# Antibody Fv substitutions at the surface of a DUF7662 protein

The target is a DUF7662 domain-containing protein from Eubacteriales, possibly a single domain of it: MGMPKGDKYIGLTRFLEKSNEDKLTLSFAQIESLIGDSLPLSAKVHRAFWSNTKTHSVAYGWMNANYRTIDVDLGNELITFKKS

The starting Fv is: VH: EVQLQESGPSLVKPSQTLSLTCSVTGDSSILSFWSWIRKFPGNKLEYMGYIIYLGRTFYHPSLKSRISITRDTSKNQHYLQLSSVTTEDTATYYCANEIKPYWGEGTLVTVSA VL: DIVLTQSPATLSVTPGDSVSLSCRASQSIKKSLHWYQQKSHESPRLLIKYAFMRMSGIPSRFSGSGSGTDFTLSINSVETEDFGMYFCQQVKGKLDTFGGGTKLEIK

A model of the two together, with the target as the first chain:
């Protein structure tokens, strides 16, 4: 059946946990590779998609690793994560 | 599409340093943990360690005194060095990544006098 | 170290049979378990990641289940290309470990 919310993004969580960097920037393509699936159009056109809120299942990917987004660059397709 | 290929000597004498290269071809923009894994005779697999795109490493504790994993981003290559080898280090060595889970083809390294 | 115990060591089956392969962890790893197939003279191929997430290009006859310490890889209606070795890998901590493997062979 369908997967629990957040499980889709475990690959991003593991990457962030094992990197253990204070700050790092990932492209949309890199994030898609980490999760093994494409990002929805809303991720690529709306900054709010990347908000640090539990209302979006993708946020579990970085928040479960104790990171937060601090910069969303839609034009260059980059997201910057910082350790909480 | 990303492909990984191990290269290096197939025979190493005891007490020498085993040195292997992992060459990555295809889309080099993909970030990952670049891992070295070995398969002993008898089908036992051991995760040796990894290097991330920013250069940080983690090594299996049993290998920590003998292992070095490094990279050259300009050549899209990652390197394994394992010093002071013994016959117990005879294995097939693989490089791998976690993002698009590719393993290299593997290279058999025999440690023998 | 987190020890993974795979059973049985060998499964002898006829194409068309359905089988289940077991991997048990010495402590809870939640869903942090991957399943690989390795055929002779080939590199390992990731089938299932995080206990149940089938990789793109892997036939739907492969499925994974389990959480905590008890995990299963199921193959519904084994095909001739499925014979080979199957390994589980835990990815809970920084030190990954592998099971000893299950050989799936033709009866």
């Amino acid at each position: 059946m369908g997967m629990p919310k957040g499980d889709k993004y475990i690959g991003l969580t593991r990457f962030l946990e094992k990197s253990n960097e204070d700050k790092l920037t990932l492209s949309f393509a890199q994030i898609e590779s980490l999760i093994g699936d494409s990002l929805p159009l809303s991720a690529k056109v709306h900054r709010a998609f990347w908000s640090n809120t539990k209302t979006h299942s993708v946020a579990y990917g970085w928040m479960n690793a104790n990171y937060r987004t601090i910069d969303v660059d839609l034009g260059n397709e980059l997201i910057t994560f910082k350790k909480s | 599409e990303v492909q990984l290929q191990e290269s290096g000597p197939s025979l190493v004498k005891p007490s020498q340093t085993l040195s292997l290269t992992c060459s990555v071809t295809g889309d080099s923009s993909i970030l990952s943990f670049w891992s070295w894994i070995r398969k002993f005779p008898g089908n036992k697999l051991e995760y040796m360690g990894y290097i991330i795109y920013l250069g940080r490493t983690f090594y299996h504790p049993s290998l920590k005194s003998r292992i070095s994993i490094t990279r050259d981003t300009s050549k899209n290559q990652h390197y394994l060095q394992l010093s002071s080898v013994t016959t117990e280090d005879t294995a097939t060595y693989y490089c791998a990544n976690e993002i698009k889970p590719y393993w290299g083809e593997g290279t058999l390294v025999t440690v023998s006098a | 170290d987190i020890v993974l115990t795979q059973s049985p060591a060998t499964l002898s089956v006829t194409p068309g049979d359905s089988v289940s392969l077991s991997c048990r962890a010495s402590q809870s790893i939640k869903k942090s378990l991957h399943w690989y197939q390795q055929k002779s003279h080939e590199s390992p191929r990731l089938l299932i990641k995080y206990a149940f997430m089938r990789m793109s290009g892997i036939p739907s006859r492969f499925s994974g289940s389990g959480s905590g310490t008890d995990f299963t890889l199921s193959i519904n209606s084994v095909e001739t290309e499925d014979f080979g070795m199957y390994f589980c890998q835990q990815v809970k901590g920084k030190l990954d470990t592998f099971g000893g493997g299950t050989k799936l062979e033709i009866k």

The site centres on helical residues Arg14, Phe15, Lys18, Gln30 and Leu34, bordered by a strand carrying Leu24 and Leu26 and a loop from Ser19 to Glu21. Antibody residues are prefixed H: (heavy) or L: (light), target residues have no prefix, and each chain is numbered sequentially. All structures and binding effects here are computed, not measured. Each design is made from, and compared with, the working design, the best one so far.

## The edges of the site

H:I30D strengthens the modelled interaction and enters the working design. In CDR-H1, H:Ile30 has no steady target contact, whereas the aspartate grazes Gln30, and L:Lys31 gains packing against Asp7. A polar side chain may suit the neighbouring glutamine amide, although the contact is marginal.

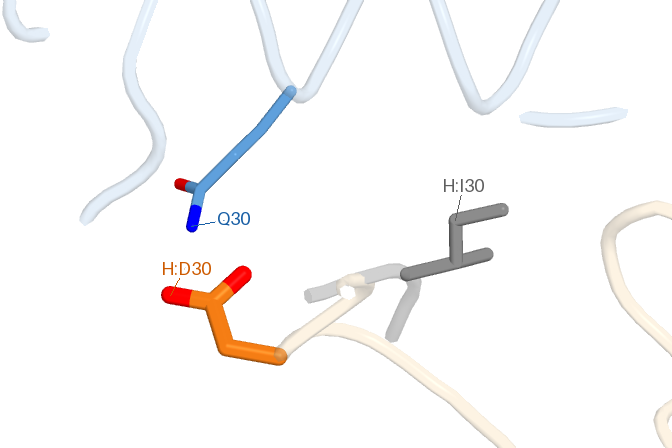
H:I30D superposed beside Gln30, with the old side chain gray, the new one orange and target residues blue. Each close-up shows one of several predicted models, with close polar atoms joined by dashes; a bond that most other predictions lack is treated as absent in the text.

With L:K94R, the modelled interaction gets stronger again, and the substitution is kept. The CDR-L3 lysine only brushes Glu17, Lys18 and Asn20, while arginine packs against Lys18 and Asn20. Its broad guanidinium group plausibly offers more contact surface at the same charge.

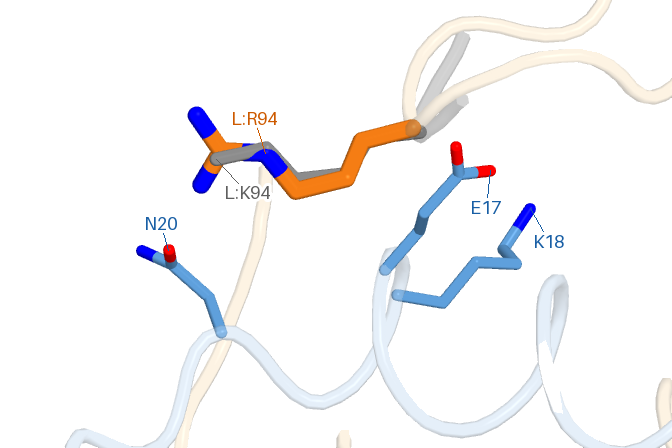
L:K94R with Glu17, Lys18 and Asn20.

## Around Phe15 and the adjoining loop

H:Y53R + H:R56G + L:F52Y + L:R94K makes the modelled interaction much weaker. In the working design, H:Tyr53 packs on Phe15, H:Arg56 forms a salt bridge with Glu21, L:Phe52 rests on Met3 and Asp7, and L:Arg94 lies against Lys18 and Asn20. The variant cannot be placed reliably, so its contacts are unknown. A charge beside Phe15 could be costly, but no substitution is isolated.

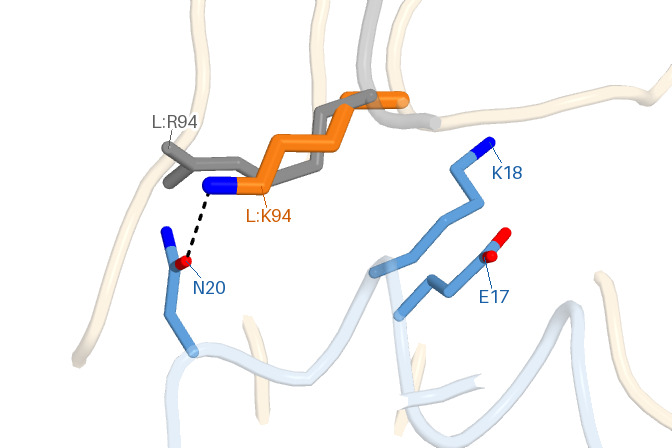
L:R94K with Glu17, Lys18 and Asn20.

The modelled interaction is also much weaker with H:L31S + H:F33T + H:I52V + L:Y50W. H:Leu31 packs against Phe15, Leu26, Gln30 and Leu34, and H:Phe33 against Phe15, Lys18 and Ser19; their small polar replacements make only glancing contact. H:Val52 keeps Ser19 but loses Glu21, and L:Trp50 keeps Ile10 and Arg14 but loses Gly11. Poorer coverage of Phe15 is a likely contributor.

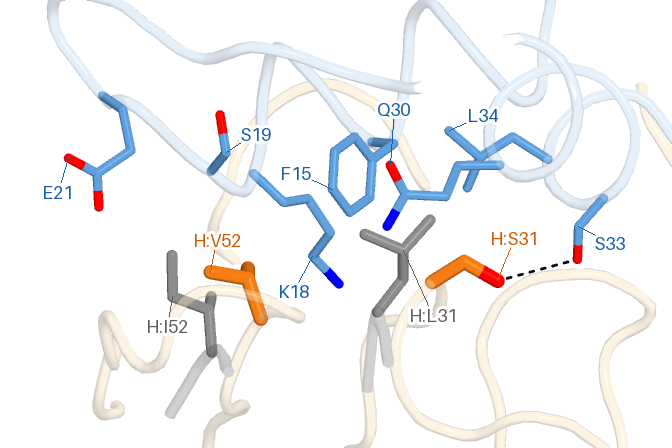
H:L31S and H:I52V with Phe15, Ser19, Glu21, Gln30 and Leu34.

H:D30P + H:L31V + L:F52T + L:R94I weakens the modelled interaction. Proline cannot make the hydrogen bond that H:Asp30 by now forms with Gln30, H:Val31 loses Leu26, and L:Thr52 no longer reaches Met3 or Asp7. L:Ile94 still packs on Asn20 and hydrogen-bonds to Lys18 through its backbone. The losses seem to outweigh gains such as a hydrogen bond from H:Ser29 to Ser33.

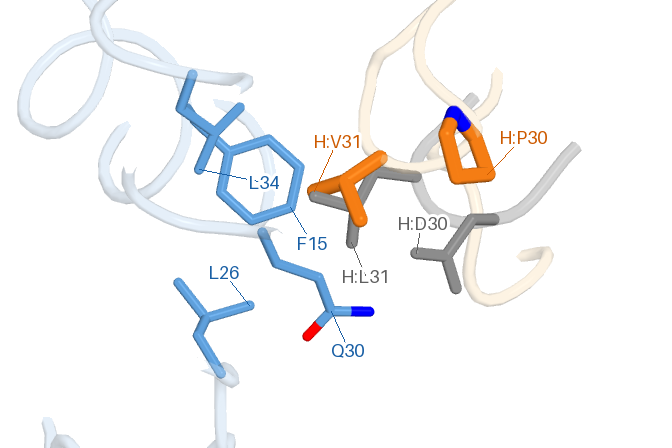
H:L31V and H:D30P with Phe15, Leu26, Gln30 and Leu34.

H:L31V + H:F33I + H:I52M + H:G55D gives a stronger modelled interaction and becomes the working design. H:Val31 retains Phe15, Gln30 and Leu34, and H:Ile33 retains Phe15 and Lys18. In CDR-H2, H:Met52 trades Glu21 for Phe15 and Lys18 while keeping Ser19. Position H:55 has no steady contact before or after. Flexible methionine may fill space opened by shrinking H:Phe33, though the credit belongs to the whole set.

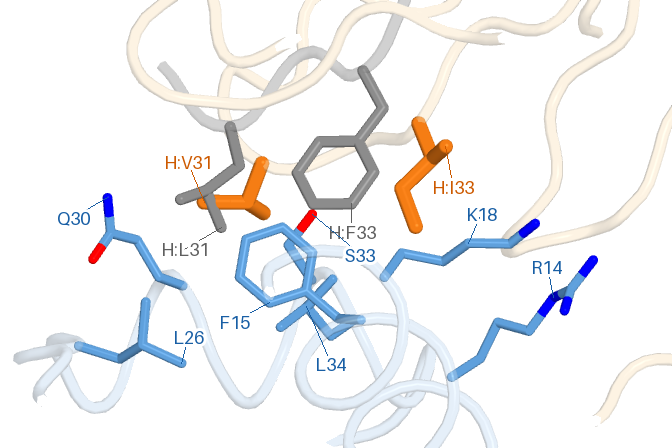
H:L31V and H:F33I with Arg14, Phe15, Lys18, Gln30 and Leu34.

## The basic pair and the Leu34 patch

L:D96Y greatly weakens the modelled interaction. In CDR-L3, L:Asp96 forms salt bridges with Arg14 and Lys18, and the tyrosine variant finds no dependable pose. A compact carboxylate appears to suit these positive side chains far better than a bulky neutral ring.

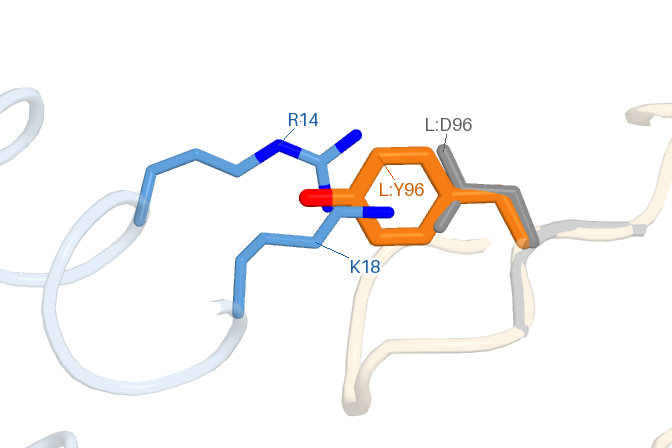
L:D96Y superposed on the working design's pose, with Arg14 and Lys18.

H:V31L + H:M52I + H:E98D + L:R94K yields a weaker modelled interaction. H:Leu31 touches the same residues as valine, H:Ile52 loses Lys18, and L:Lys94 shifts from Lys18 to Asn20. The hydrogen bond from H:Asp30 to Gln30 also goes. In CDR-H3, H:Asp98 keeps the Arg14 salt bridge and adds Lys18, so extra charge pairing does not guarantee a better design. Reduced packing on Lys18 may matter more.

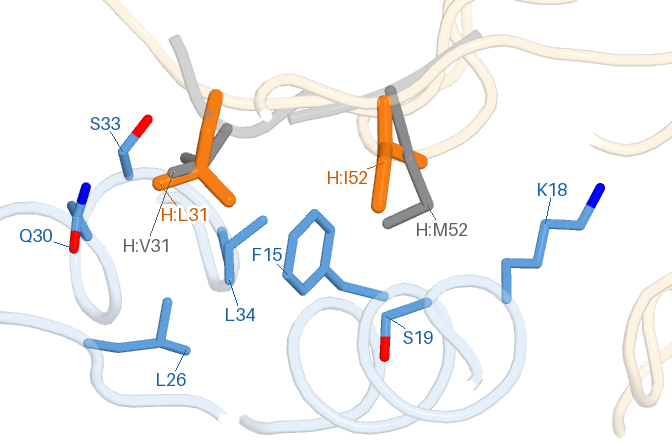
H:V31L and H:M52I with Phe15, Lys18, Ser19, Gln30 and Leu34.

H:V31Y leaves the modelled interaction much weaker. Tyrosine keeps Phe15 and Gln30 and hydrogen-bonds to the latter, but Leu34 packing and the H:Asp30 hydrogen bond are lost. The ring is probably too large to sit where valine does.

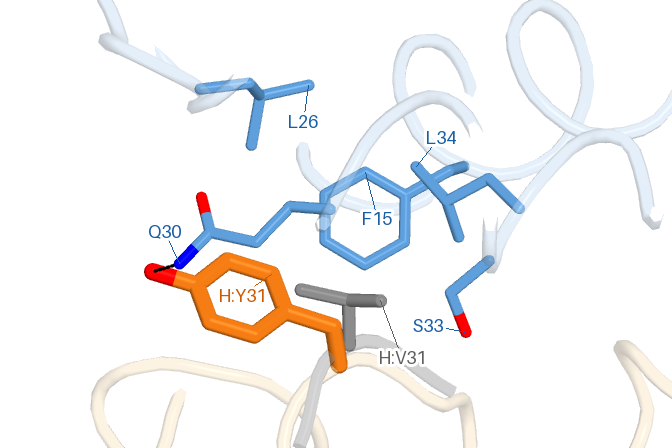
H:V31Y with Phe15, Leu26, Gln30, Ser33 and Leu34.

With H:V31S, the modelled interaction gets weaker, though less severely. Serine still contacts Gln30 and Leu34 but not Phe15, and H:Asp30 again loses its hydrogen bond. Together, these variants suggest that the position needs an aliphatic side chain spanning Phe15 and Leu34.

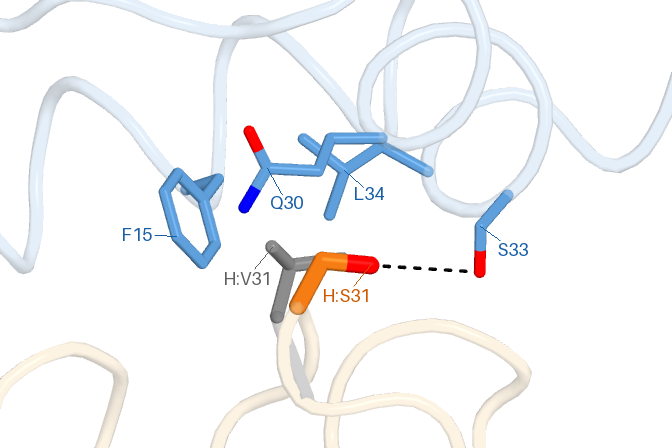
H:V31S with Phe15, Gln30, Ser33 and Leu34.

L:D96R makes the modelled interaction far weaker. The salt bridges to Arg14 and Lys18 vanish, the arginine finds no steady partner, and the Fv adopts a different pose. Charge repulsion is plausible, but the tyrosine result suggests that losing the small acid is already costly.

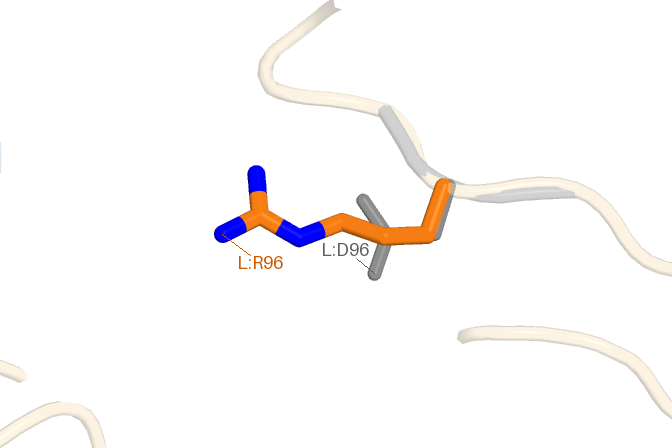
L:D96R with the earlier binder superposed on the variant's pose and no target residue near enough to draw.

## CDR-H2 and CDR-L3 along Lys18 to Glu21

H:R56M leaves the modelled interaction essentially unchanged and is not retained. Methionine gives up the salt bridge with Glu21 but packs on Glu21 and Ser19. This peripheral charge pair therefore seems replaceable.

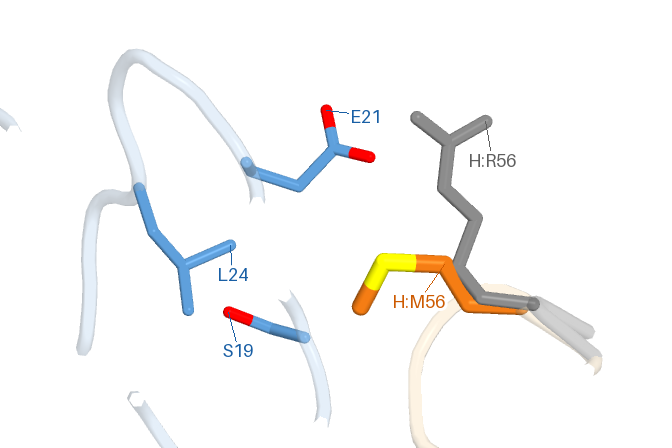
H:R56M with Ser19, Glu21 and Leu24.

The modelled interaction weakens greatly with H:Y50K. H:Tyr50 packs against Lys18 and hydrogen-bonds to its backbone, whereas the lysine bonds to Ser33 in a different pose. The likely cost is removing a ring that supports Lys18 while introducing a like charge beside it.

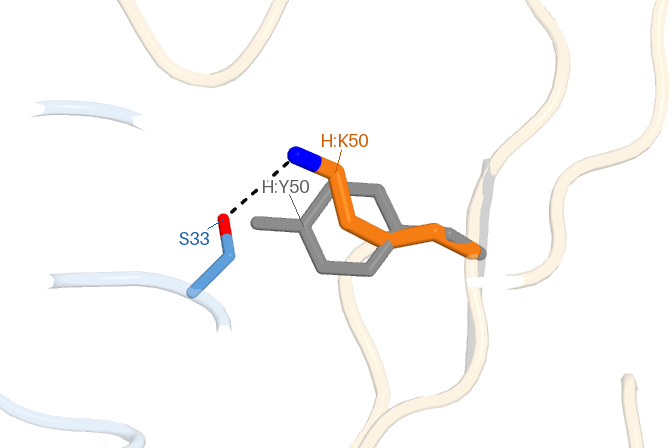
H:Y50K with Ser33, the earlier binder superposed on the variant's pose.

H:Y53L + H:R56S + L:G93R strengthens the modelled interaction and is carried forward. H:Leu53 keeps Phe15 but loses the tyrosine's Leu24 packing and Gln30 hydrogen bond. H:Ser56 only skims Glu21, and L:Arg93, like the glycine, has just fleeting contact with Arg14 and Lys18. L:Arg94 gains a hydrogen bond to the Lys18 backbone, but the contacts do not clearly explain the improvement.

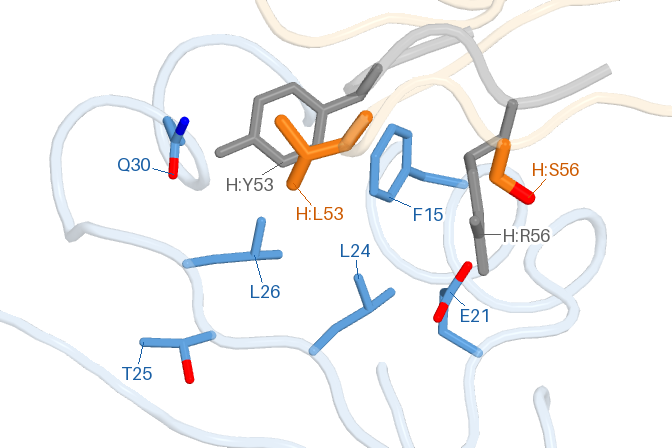
H:Y53L and H:R56S with Phe15, Glu21, Leu24, Leu26 and Gln30.

The reversion L:R93G has no appreciable effect on the modelled interaction, and the working design keeps arginine. Neither residue engages the target firmly, which suggests that the preceding gain comes from the heavy-chain pair.

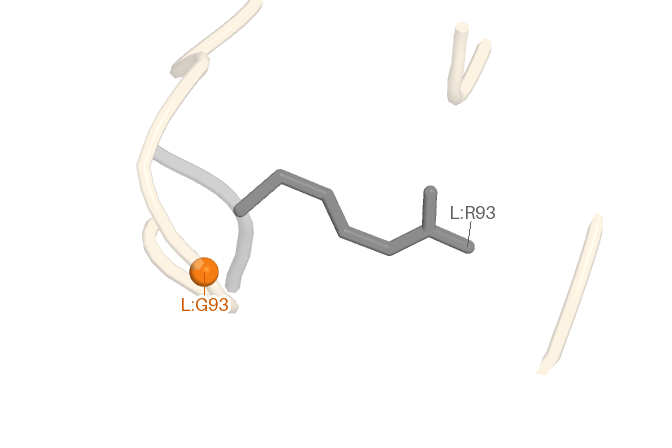
L:R93G, with no target residue near enough to draw.

## CDR-H3 and CDR-L3 around Arg14

H:I99E + L:R94L + L:D96F produces a much weaker modelled interaction. Beforehand, H:Ile99 packs on Arg14, Phe15 and Leu34, L:Arg94 contacts Asn20 and the Lys18 backbone, and L:Asp96 pairs with Arg14 and Lys18. No reliable pose emerges for the variant. Losing L:Asp96 could suffice, given its other replacements, and a carboxylate beside Phe15 and Leu34 may add to the cost.

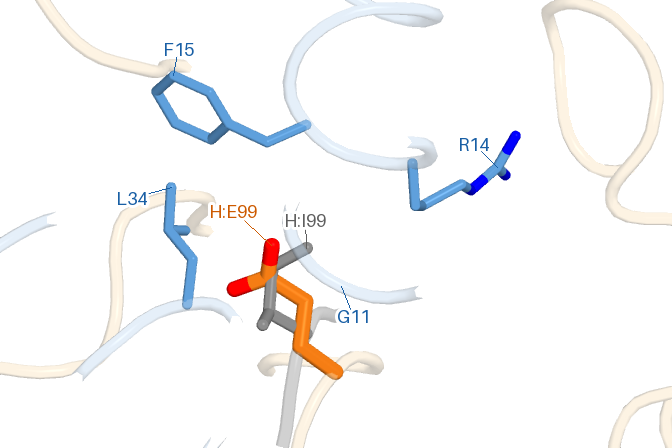
H:I99E superposed on the working design's pose, with Gly11, Arg14, Phe15 and Leu34.

## What the predictions favor

The best design carries H:I30D + H:L31V + H:F33I + H:I52M + H:Y53L + H:G55D + H:R56S + L:G93R + L:K94R. Its modelled interaction is much stronger than that of the starting Fv, and its interface is predicted with confidence.

Its sequence is: VH: EVQLQESGPSLVKPSQTLSLTCSVTGDSSDVSIWSWIRKFPGNKLEYMGYIMLLDSTFYHPSLKSRISITRDTSKNQHYLQLSSVTTEDTATYYCANEIKPYWGEGTLVTVSA VL: DIVLTQSPATLSVTPGDSVSLSCRASQSIKKSLHWYQQKSHESPRLLIKYAFMRMSGIPSRFSGSGSGTDFTLSINSVETEDFGMYFCQQVKRRLDTFGGGTKLEIK

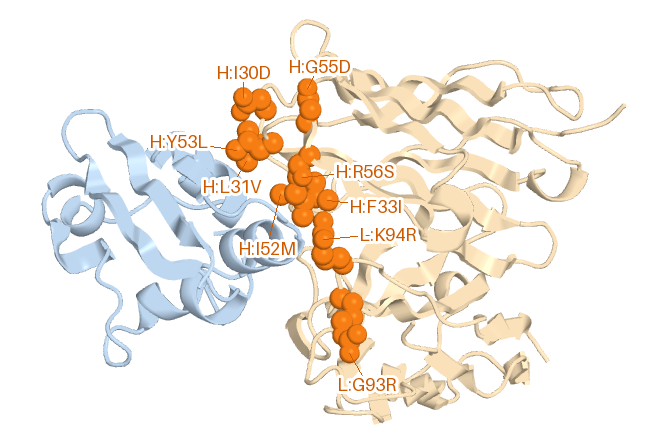
The final complex, with the target pale blue, the binder pale orange and side chains that differ from the start as orange spheres.

The predictions favor nonpolar coverage of Phe15 and Leu34 beside acidic partners for Arg14 and Lys18. H:Val31, H:Ile33, H:Met52, H:Leu53 and H:Ile99 supply the coverage. Only H:31 is varied alone, and there valine beats both serine and tyrosine. L:Asp96 and H:Glu98 supply the negative charge, while H:Tyr50 holds Lys18 by packing and a backbone hydrogen bond.

At the edges, the predictions prefer aspartate to isoleucine at H:30 and arginine to lysine at L:94. Positions H:56 and L:93 appear tolerant, and the Glu21 salt bridge dispensable. They disfavor an aromatic or basic residue at L:96, lysine at H:50, and small polar residues in place of the packing on Phe15.